User: What surface of the target does this antibody Fv cover? The target is an HMA domain-containing protein from Treponema.

Target sequence: MEQKIYVAGMTGSEDEQKTAAAVSAVAGVKRCVVNFEKAQVFVDYDENTADIEKTIRDAISSCGFDVLG

Starting design: VH: EVQLVESGGGLVQPGGSLRLSCAASGFTSGVYMDHWVRQAPGKGLEWVASIFSEIGVTYYADSVKGRFTISADTSKNTAYLQMNSLRAEDTAVYYCARTGYSGGGGGWFQYWGQGTLVTVSS VL: DIQMTQSPSSLSASVGDRVTITCRASQSIHNRLAWYQQKPGKAPKLLIYSASKLASGVPSRFSGSRSGTDFTLTISSLQPEDFATYYCQQGTANSRTFGEGTKVEIK

Co-folded model of the target and the binder:
Amino acid sequence: MEQKIYVAGMTGSEDEQKTAAAVSAVAGVKRCVVNFEKAQVFVDYDENTADIEKTIRDAISSCGFDVLG
Amino acid sequence: EVQLVESGGGLVQPGGSLRLSCAASGFTSGVYMDHWVRQAPGKGLEWVASIFSEIGVTYYADSVKGRFTISADTSKNTAYLQMNSLRAEDTAVYYCARTGYSGGGGGWFQYWGQGTLVTVSS
Amino acid sequence: DIQMTQSPSSLSASVGDRVTITCRASQSIHNRLAWYQQKPGKAPKLLIYSASKLASGVPSRFSGSRSGTDFTLTISSLQPEDFATYYCQQGTANSRTFGEGTKVEIK
Repeated sequence: MEQKIYVAGMTGSEDEQKTAAAVSAVAGVKRCVVNFEKAQVFVDYDENTADIEKTIRDAISSCGFDVLG
Repeated sequence: EVQLVESGGGLVQPGGSLRLSCAASGFTSGVYMDHWVRQAPGKGLEWVASIFSEIGVTYYADSVKGRFTISADTSKNTAYLQMNSLRAEDTAVYYCARTGYSGGGGGWFQYWGQGTLVTVSS
Repeated sequence: DIQMTQSPSSLSASVGDRVTITCRASQSIHNRLAWYQQKPGKAPKLLIYSASKLASGVPSRFSGSRSGTDFTLTISSLQPEDFATYYCQQGTANSRTFGEGTKVEIK
């Protein structure tokens, strides 16, 4: 399942790398692409993993950024 | 050259309503967050509201919740602030501001207009 | 809600002085802090974002730093055009809060 998540606070490639690493470590995430200039986290994940959408959002927040929406 | 221009300020009685506009020009295509920030005469800066038009998400300061509504018309590149139930303490210069992809996707005020004065007085 | 405690409220300095202004956040805001300069009758101007990143067109004498919830704006050598009021601002997802401001005046 693919989702586009908008994220505030990322200001460079270092923030992209940190966010991508945190989201990619979530069980059930297949692929993650982060673009700070578009304020986006693109994620492809297995929707059958319990609470995966909340876990992804929590992973982003733990990096110090804010999930919009 | 990017530009933000506020309009719609003026004198209004307590309990009245006013609608502010912020016209943006010269910005490249992209995702932007639009904001209103106010400054009472001789006082500091106070954030009022923000909108992320891409997904329609809005945020408000506690001091204005339930009275003010931020909106945007992306086809006109314009943000609005509808102010209802105005109080004397709402008297301020109202700035619009914008944050874009070059400013890290929100949270601070990268571009500013010159402000429009709202006076709430009997 | 997140409070930003800014100090001092004002200071007097001479051209060439090193000036420091501090802000403390009431809770962790990570690096989500900006600094602004405002001159009378003008809109604020962004100086620093992400605690320490210099905004486009801002002179390199301006710098920002963070230690935990304490943030510092430094002007390494004050210039005549730097006499203004400075504000810090935190920018988390659901709120933005400014410090009270610091007026930098000519001595």

Advisor: It covers the strand bearing Tyr6, the following loop with Gly9 and Thr11, Glu37 in a helix, and the tail from Gly64 to Leu68. Structures and binding outcomes here are all in silico predictions, not measurements. Binder residues carry H: or L: for the heavy or light chain, target residues have no prefix, and numbering is sequential along each chain.

User: Is the first step, leucine in place of H:Tyr101 with glutamine in place of L:Ala55, deleterious to binding?

Advisor: No, it is predicted to be advantageous, and becomes the running best. In CDR-H3, the tyrosine rests against Glu37, whereas leucine lightly touches Ala8, Phe36, Ala39 and Leu68, and H:Gly105 gains a backbone hydrogen bond with Gly9. Position L:55 has no steady contact either way. Leucine plausibly suits that nonpolar patch, though this step cannot separate the mutations.

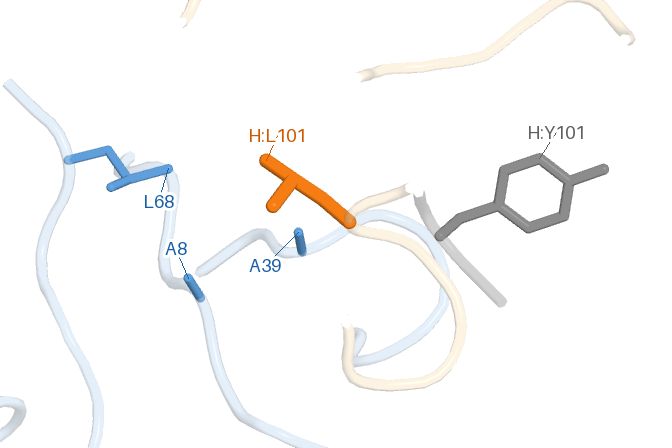
Leucine in place of H:Tyr101 near Ala8, Ala39 and Leu68, with the old binder overlaid on the new pose, the old side chain gray, the new orange and target residues blue. Each close-up shows one of several predicted models, with close polar atoms joined by dashes; a bond that most other predictions lack is treated as absent in the text.

User: How would you characterise the impact of isoleucine in place of H:Gly107 on the bound state?

Advisor: The bound state is predicted to be stabilised, so this is carried forward. The CDR-H3 glycine makes no steady contact, while isoleucine just reaches Ala8. It may extend the nonpolar surface there or stiffen a glycine-rich loop.

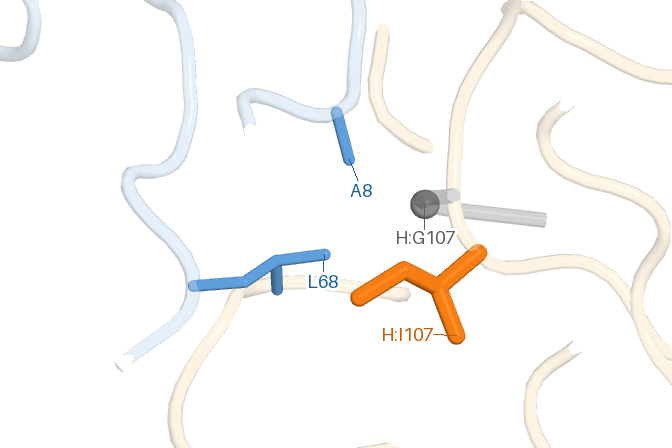
Isoleucine in place of H:Gly107, with Ala8 and Leu68.

User: Would phenylalanine in place of H:Ser29, alanine in place of H:Gly105 and proline in place of H:Trp108 leave it binding any differently?

Advisor: Yes, far more strongly in the prediction, and all three join the running best. Position H:105 goes from grazing Ala8 and Gly9 to a backbone hydrogen bond with Gly9. H:Leu101 also bonds with that backbone and settles against Ala8, and L:His30 meets Ser62. Neither H:29 nor H:108 holds the target before or after. Alanine and proline restrict backbone motion and may shape CDR-H3 to fit, but no single mutation can take the credit.

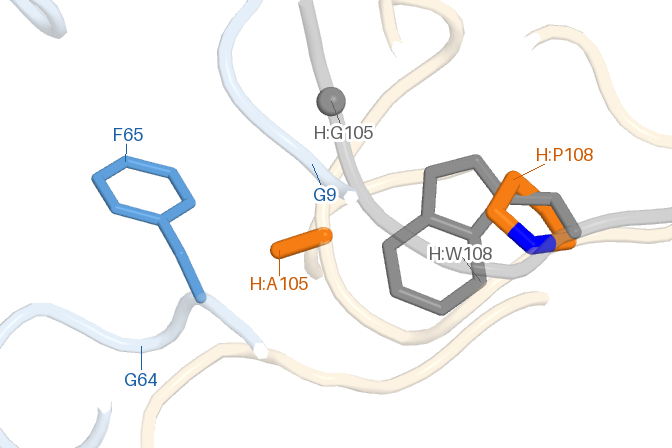
Alanine in place of H:Gly105 and proline in place of H:Trp108, with Gly9, Gly64 and Phe65, the old binder overlaid on the new pose.

User: Any binding penalty from leucine in place of H:Tyr59, lysine in place of H:Gly104 and asparagine in place of L:His30?

Advisor: Yes, a large predicted penalty, so none is kept. The CDR-H2 tyrosine's hydrogen bond to the Gly69 backbone disappears, and leucine has no hydroxyl to replace it. In CDR-L1, histidine bonds to the Ser62 backbone and lies against Ser62 and Gly64; asparagine only brushes Gly64. H:Lys104 gains a backbone bond with Gly9, but H:Leu101 loses its own, along with its Ala8 contact. Any of these losses could contribute.

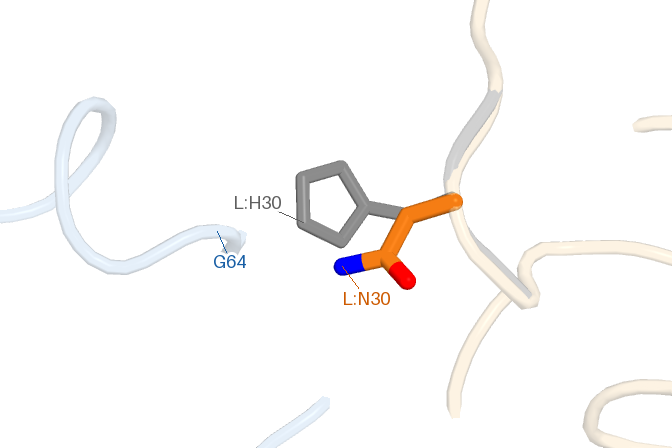
Asparagine in place of L:His30 near Gly64, with the old binder overlaid on the new pose.

User: Do arginine in place of H:Gly103 and aspartate in place of L:Lys53 make the association less stable?

Advisor: No, predicted stability is about the same, and the running best stands. Arginine in CDR-H3 skims Thr11 just as glycine does. The CDR-L2 lysine's faint contact with Thr11 goes, and H:Val31 picks up Lys38. Both positions seem peripheral enough to tolerate a change of charge, unless their effects cancel.

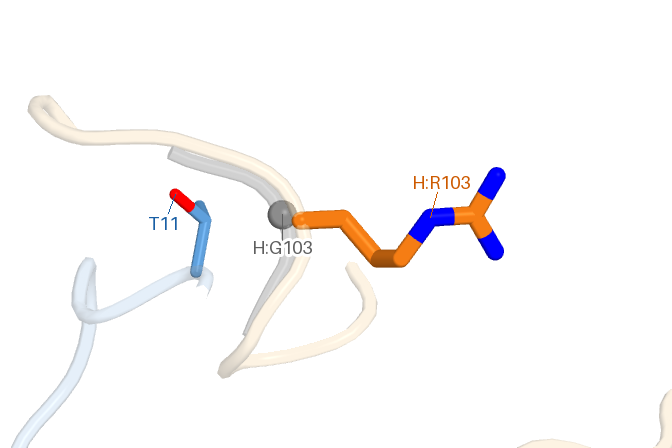
Arginine in place of H:Gly103, with Thr11.

User: Do leucine in place of H:Ile55, alanine in place of H:Val57 and arginine in place of L:Lys53 leave affinity intact?

Advisor: No, predicted affinity drops, and they are set aside. In CDR-H2, leucine keeps the Tyr6 contact and adds Gly69, but alanine loses valine's contact with Gly69. Arginine hydrogen-bonds to Thr11, while L:His30 loses its packing against Ser62. The lost packing may outweigh the new bond, though the cause is not isolated.

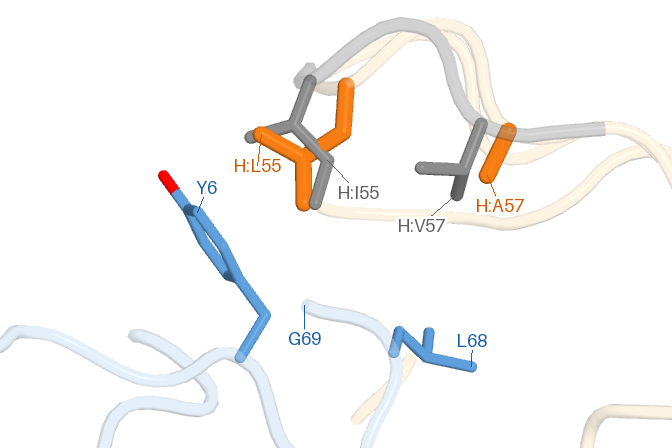
Leucine in place of H:Ile55 and alanine in place of H:Val57, with Tyr6, Leu68 and Gly69.

User: Is tyrosine in place of L:Asn31 deleterious to binding?

Advisor: Yes, it is predicted to be deleterious, and is not kept. Asparagine grazes Gly64, and tyrosine finds no steady partner. Its CDR-L1 neighbours suffer too: L:His30 no longer lies against Ser62, and L:Arg32 loses its hydrogen bond to the Gly64 backbone. The bulky ring probably unsettles the loop.

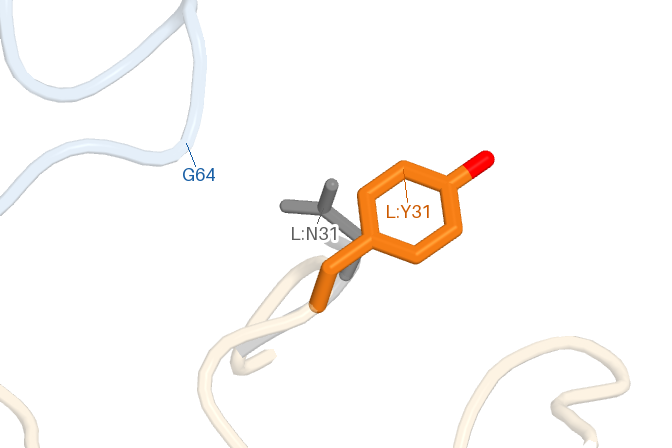
Tyrosine in place of L:Asn31, with Gly64.

User: What do threonine in place of H:Ser53 and tyrosine in place of H:Leu101 do to the bound state?

Advisor: The model has it greatly destabilised, so the running best stays. Position H:53, in CDR-H2, has no steady contact either way. The restored tyrosine still meets Ala8 and Ala39, but lacks leucine's Leu68 contact and backbone bond with Gly9. A long, flat ring may fit here less well than a branched chain, although threonine could share the blame.

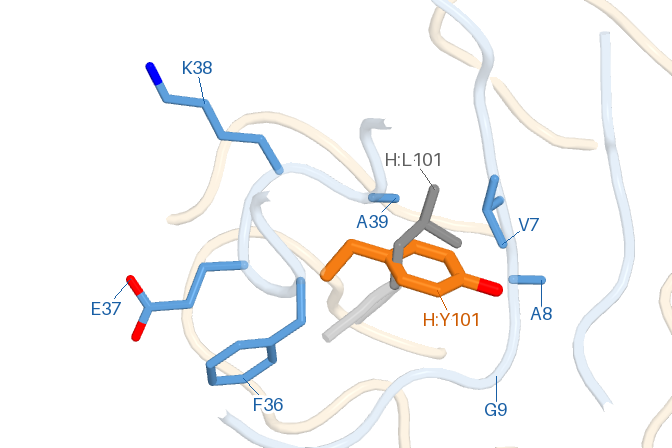
Tyrosine in place of H:Leu101, with Val7 to Gly9 and Phe36 to Ala39, the old binder overlaid on the new pose.

User: Would alanine in place of H:Leu101 change how it binds, compared with the running best?

Advisor: Yes, it is expected to bind far more weakly, so leucine stays. Alanine only brushes Val7, Ala8, Gly9 and Ala39, and no longer reaches Leu68. The Gly9 backbone bonds from both H:101 and H:Ala105 vanish, and CDR-L1 loses contacts with Ser61 and Ser62. With tyrosine also faring poorly, I infer that leucine has the size and shape to seat the whole loop.

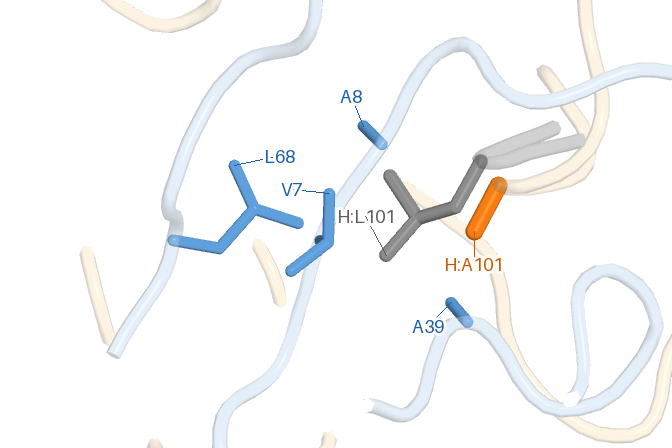
Alanine in place of H:Leu101, with Val7, Ala8, Ala39 and Leu68.

User: Is there a binding penalty from leucine in place of H:Phe52?

Advisor: Yes, a predicted penalty, and phenylalanine is retained. Its ring in CDR-H2 lies against both Tyr6 and Leu68, whereas leucine keeps only Leu68. Spanning the two seems to take a broader side chain.

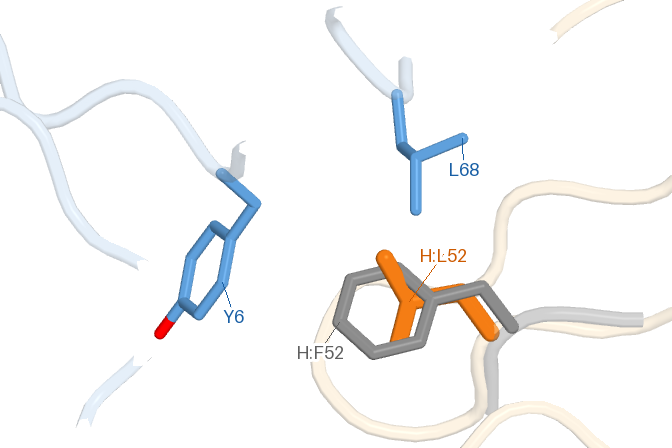
Leucine in place of H:Phe52, with Tyr6 and Leu68.

User: Does the association become less stable with arginine in place of H:Met33 and serine in place of H:Thr99?

Advisor: Yes, far less stable by prediction, so neither is adopted. In CDR-H1, arginine preserves methionine's contact with Leu68 and adds a salt bridge to Asp66, while H:99 has no steady contact either way. The contacts do not explain the drop. Burying a charge beside Leu68 could be costly, or threonine may support CDR-H3 from within.

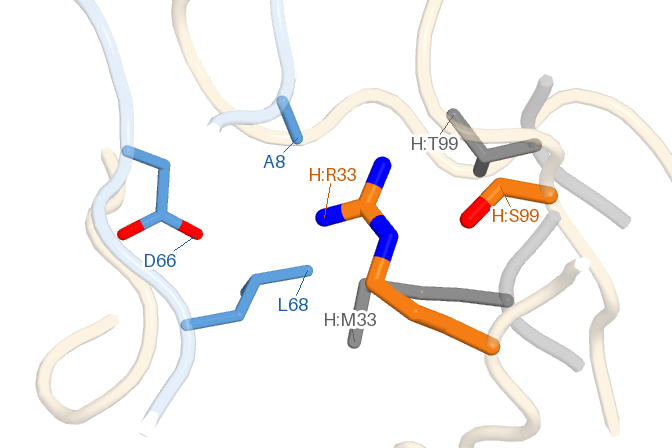
Arginine in place of H:Met33 and serine in place of H:Thr99, with Ala8, Asp66 and Leu68.

User: Does affinity stay intact with tryptophan in place of H:Ala105?

Advisor: No, computed affinity falls sharply, and alanine remains. The backbone bond with Gly9 gives way to a glancing touch. L:His30 also loses its packing against Ser62, and L:Arg32 its bond to the Ser61 backbone. Backbone pairing needs a close approach, which so large a side chain probably obstructs.

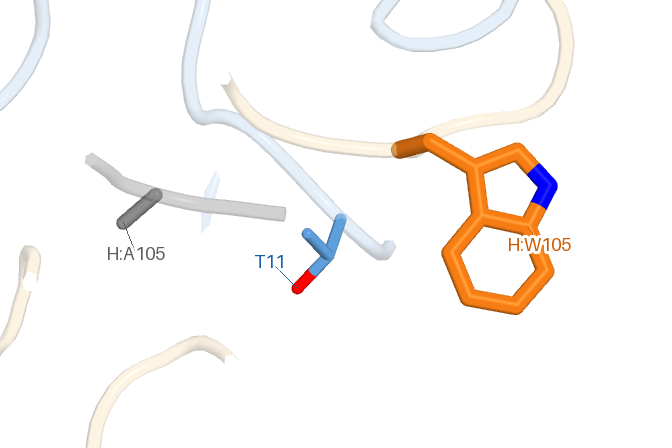
Tryptophan in place of H:Ala105, with Thr11, the old binder overlaid on the new pose.

User: Are tyrosine in place of H:Phe52 and serine in place of H:Ala105 deleterious to binding?

Advisor: Yes, strongly so in the prediction, and both are dropped. Tyrosine still meets Tyr6 and Leu68, and serine keeps the Gly9 bond while adding one to the Gly64 backbone. However, H:Glu54 loses its hydrogen bond to Tyr6, and L:Arg32 its bond to Gly64. The added hydroxyls may disturb existing partnerships, but their effects cannot be separated.

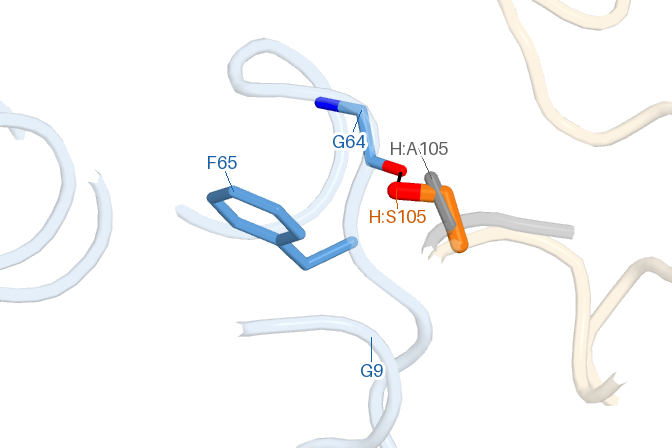
Serine in place of H:Ala105, with Gly9, Gly64 and Phe65.

User: How would you describe the impact of tyrosine in place of H:Ile107 on the bound state?

Advisor: It is predicted to be greatly destabilised, so isoleucine stays. Isoleucine sits against Ala8, while tyrosine makes no steady contact. H:Leu101 loses Ala39, and both it and H:Ala105 lose their bonds with Gly9. Since isoleucine also improves on glycine, the position appears to want moderate nonpolar bulk.

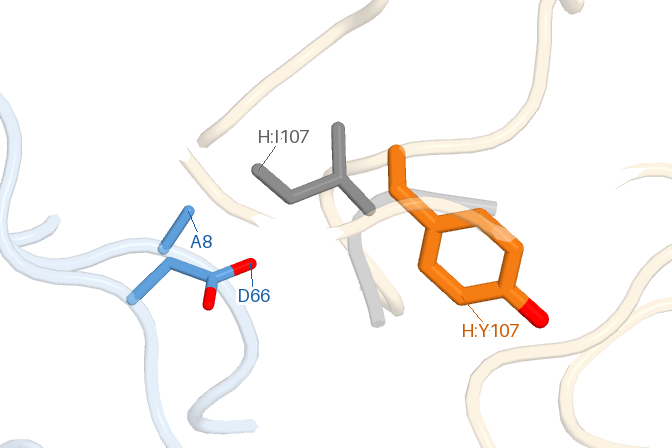
Tyrosine in place of H:Ile107, with Ala8 and Asp66.

User: Would it bind any differently with tyrosine in place of H:Gly104, glutamine in place of L:Arg32 and aspartate in place of L:Gly91?

Advisor: Yes, far more weakly by prediction, and the running best is unchanged. The variant cannot be placed reliably, so its contacts are unknown. In the running best, L:Arg32 forms a salt bridge with Asp66 and hydrogen-bonds to the backbone of Ser61, Gly64 and Phe65. L:Gly91, in CDR-L3, grazes Asp66, and H:Gly104 grazes Gly9 and Thr11. Removing a positive charge and adding a negative one near Asp66 is a plausible cause, as is crowding by tyrosine.

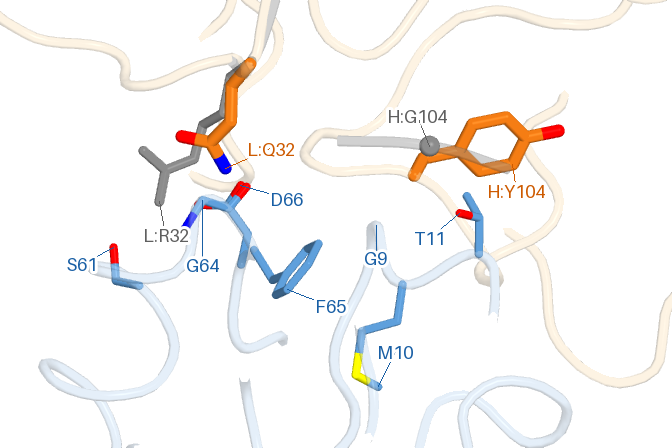
Glutamine in place of L:Arg32 and tyrosine in place of H:Gly104, with Gly9 to Thr11, Ser61 and Gly64 to Asp66, the variant overlaid on the earlier design's pose.

User: Which design is best overall?

Advisor: The one from the third step, carrying H:Phe29, H:Leu101, H:Ala105, H:Ile107, H:Pro108 and L:Gln55. It is predicted to bind far better than the start, with moderate confidence in the modelled interface.

Final design: VH: EVQLVESGGGLVQPGGSLRLSCAASGFTFGVYMDHWVRQAPGKGLEWVASIFSEIGVTYYADSVKGRFTISADTSKNTAYLQMNSLRAEDTAVYYCARTGLSGGAGIPFQYWGQGTLVTVSS VL: DIQMTQSPSSLSASVGDRVTITCRASQSIHNRLAWYQQKPGKAPKLLIYSASKLQSGVPSRFSGSRSGTDFTLTISSLQPEDFATYYCQQGTANSRTFGEGTKVEIK

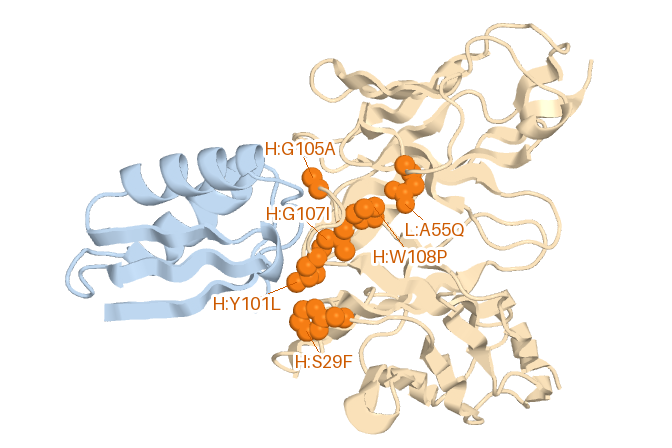
The whole final complex, with the target pale blue, the binder pale orange and side chains that differ from the start as orange spheres.

User: What does this target want from a binder?

Advisor: The predictions favor a CDR-H3 that pairs its backbone with Gly9. That goes with leucine at H:101 against Ala8, Ala39 and Leu68, a small alanine at H:105, and isoleucine at H:107 beside Ala8. They also favor phenylalanine at H:52 across Tyr6 and Leu68.

The best design surrounds these with H:Met33 against Leu68, hydrogen bonds from H:Glu54 to Tyr6 and H:Tyr59 to Gly69, L:His30 at Ser62, and a positive L:Arg32 at Asp66. Those roles are less certain, since none is tested alone.

The predictions argue against large aromatics at H:105, H:107, L:31 and probably H:101, and against shrinking H:101 or H:52. Nor do they reliably reward a new hydrogen bond or salt bridge, particularly when it comes at the expense of close packing or existing backbone bonds.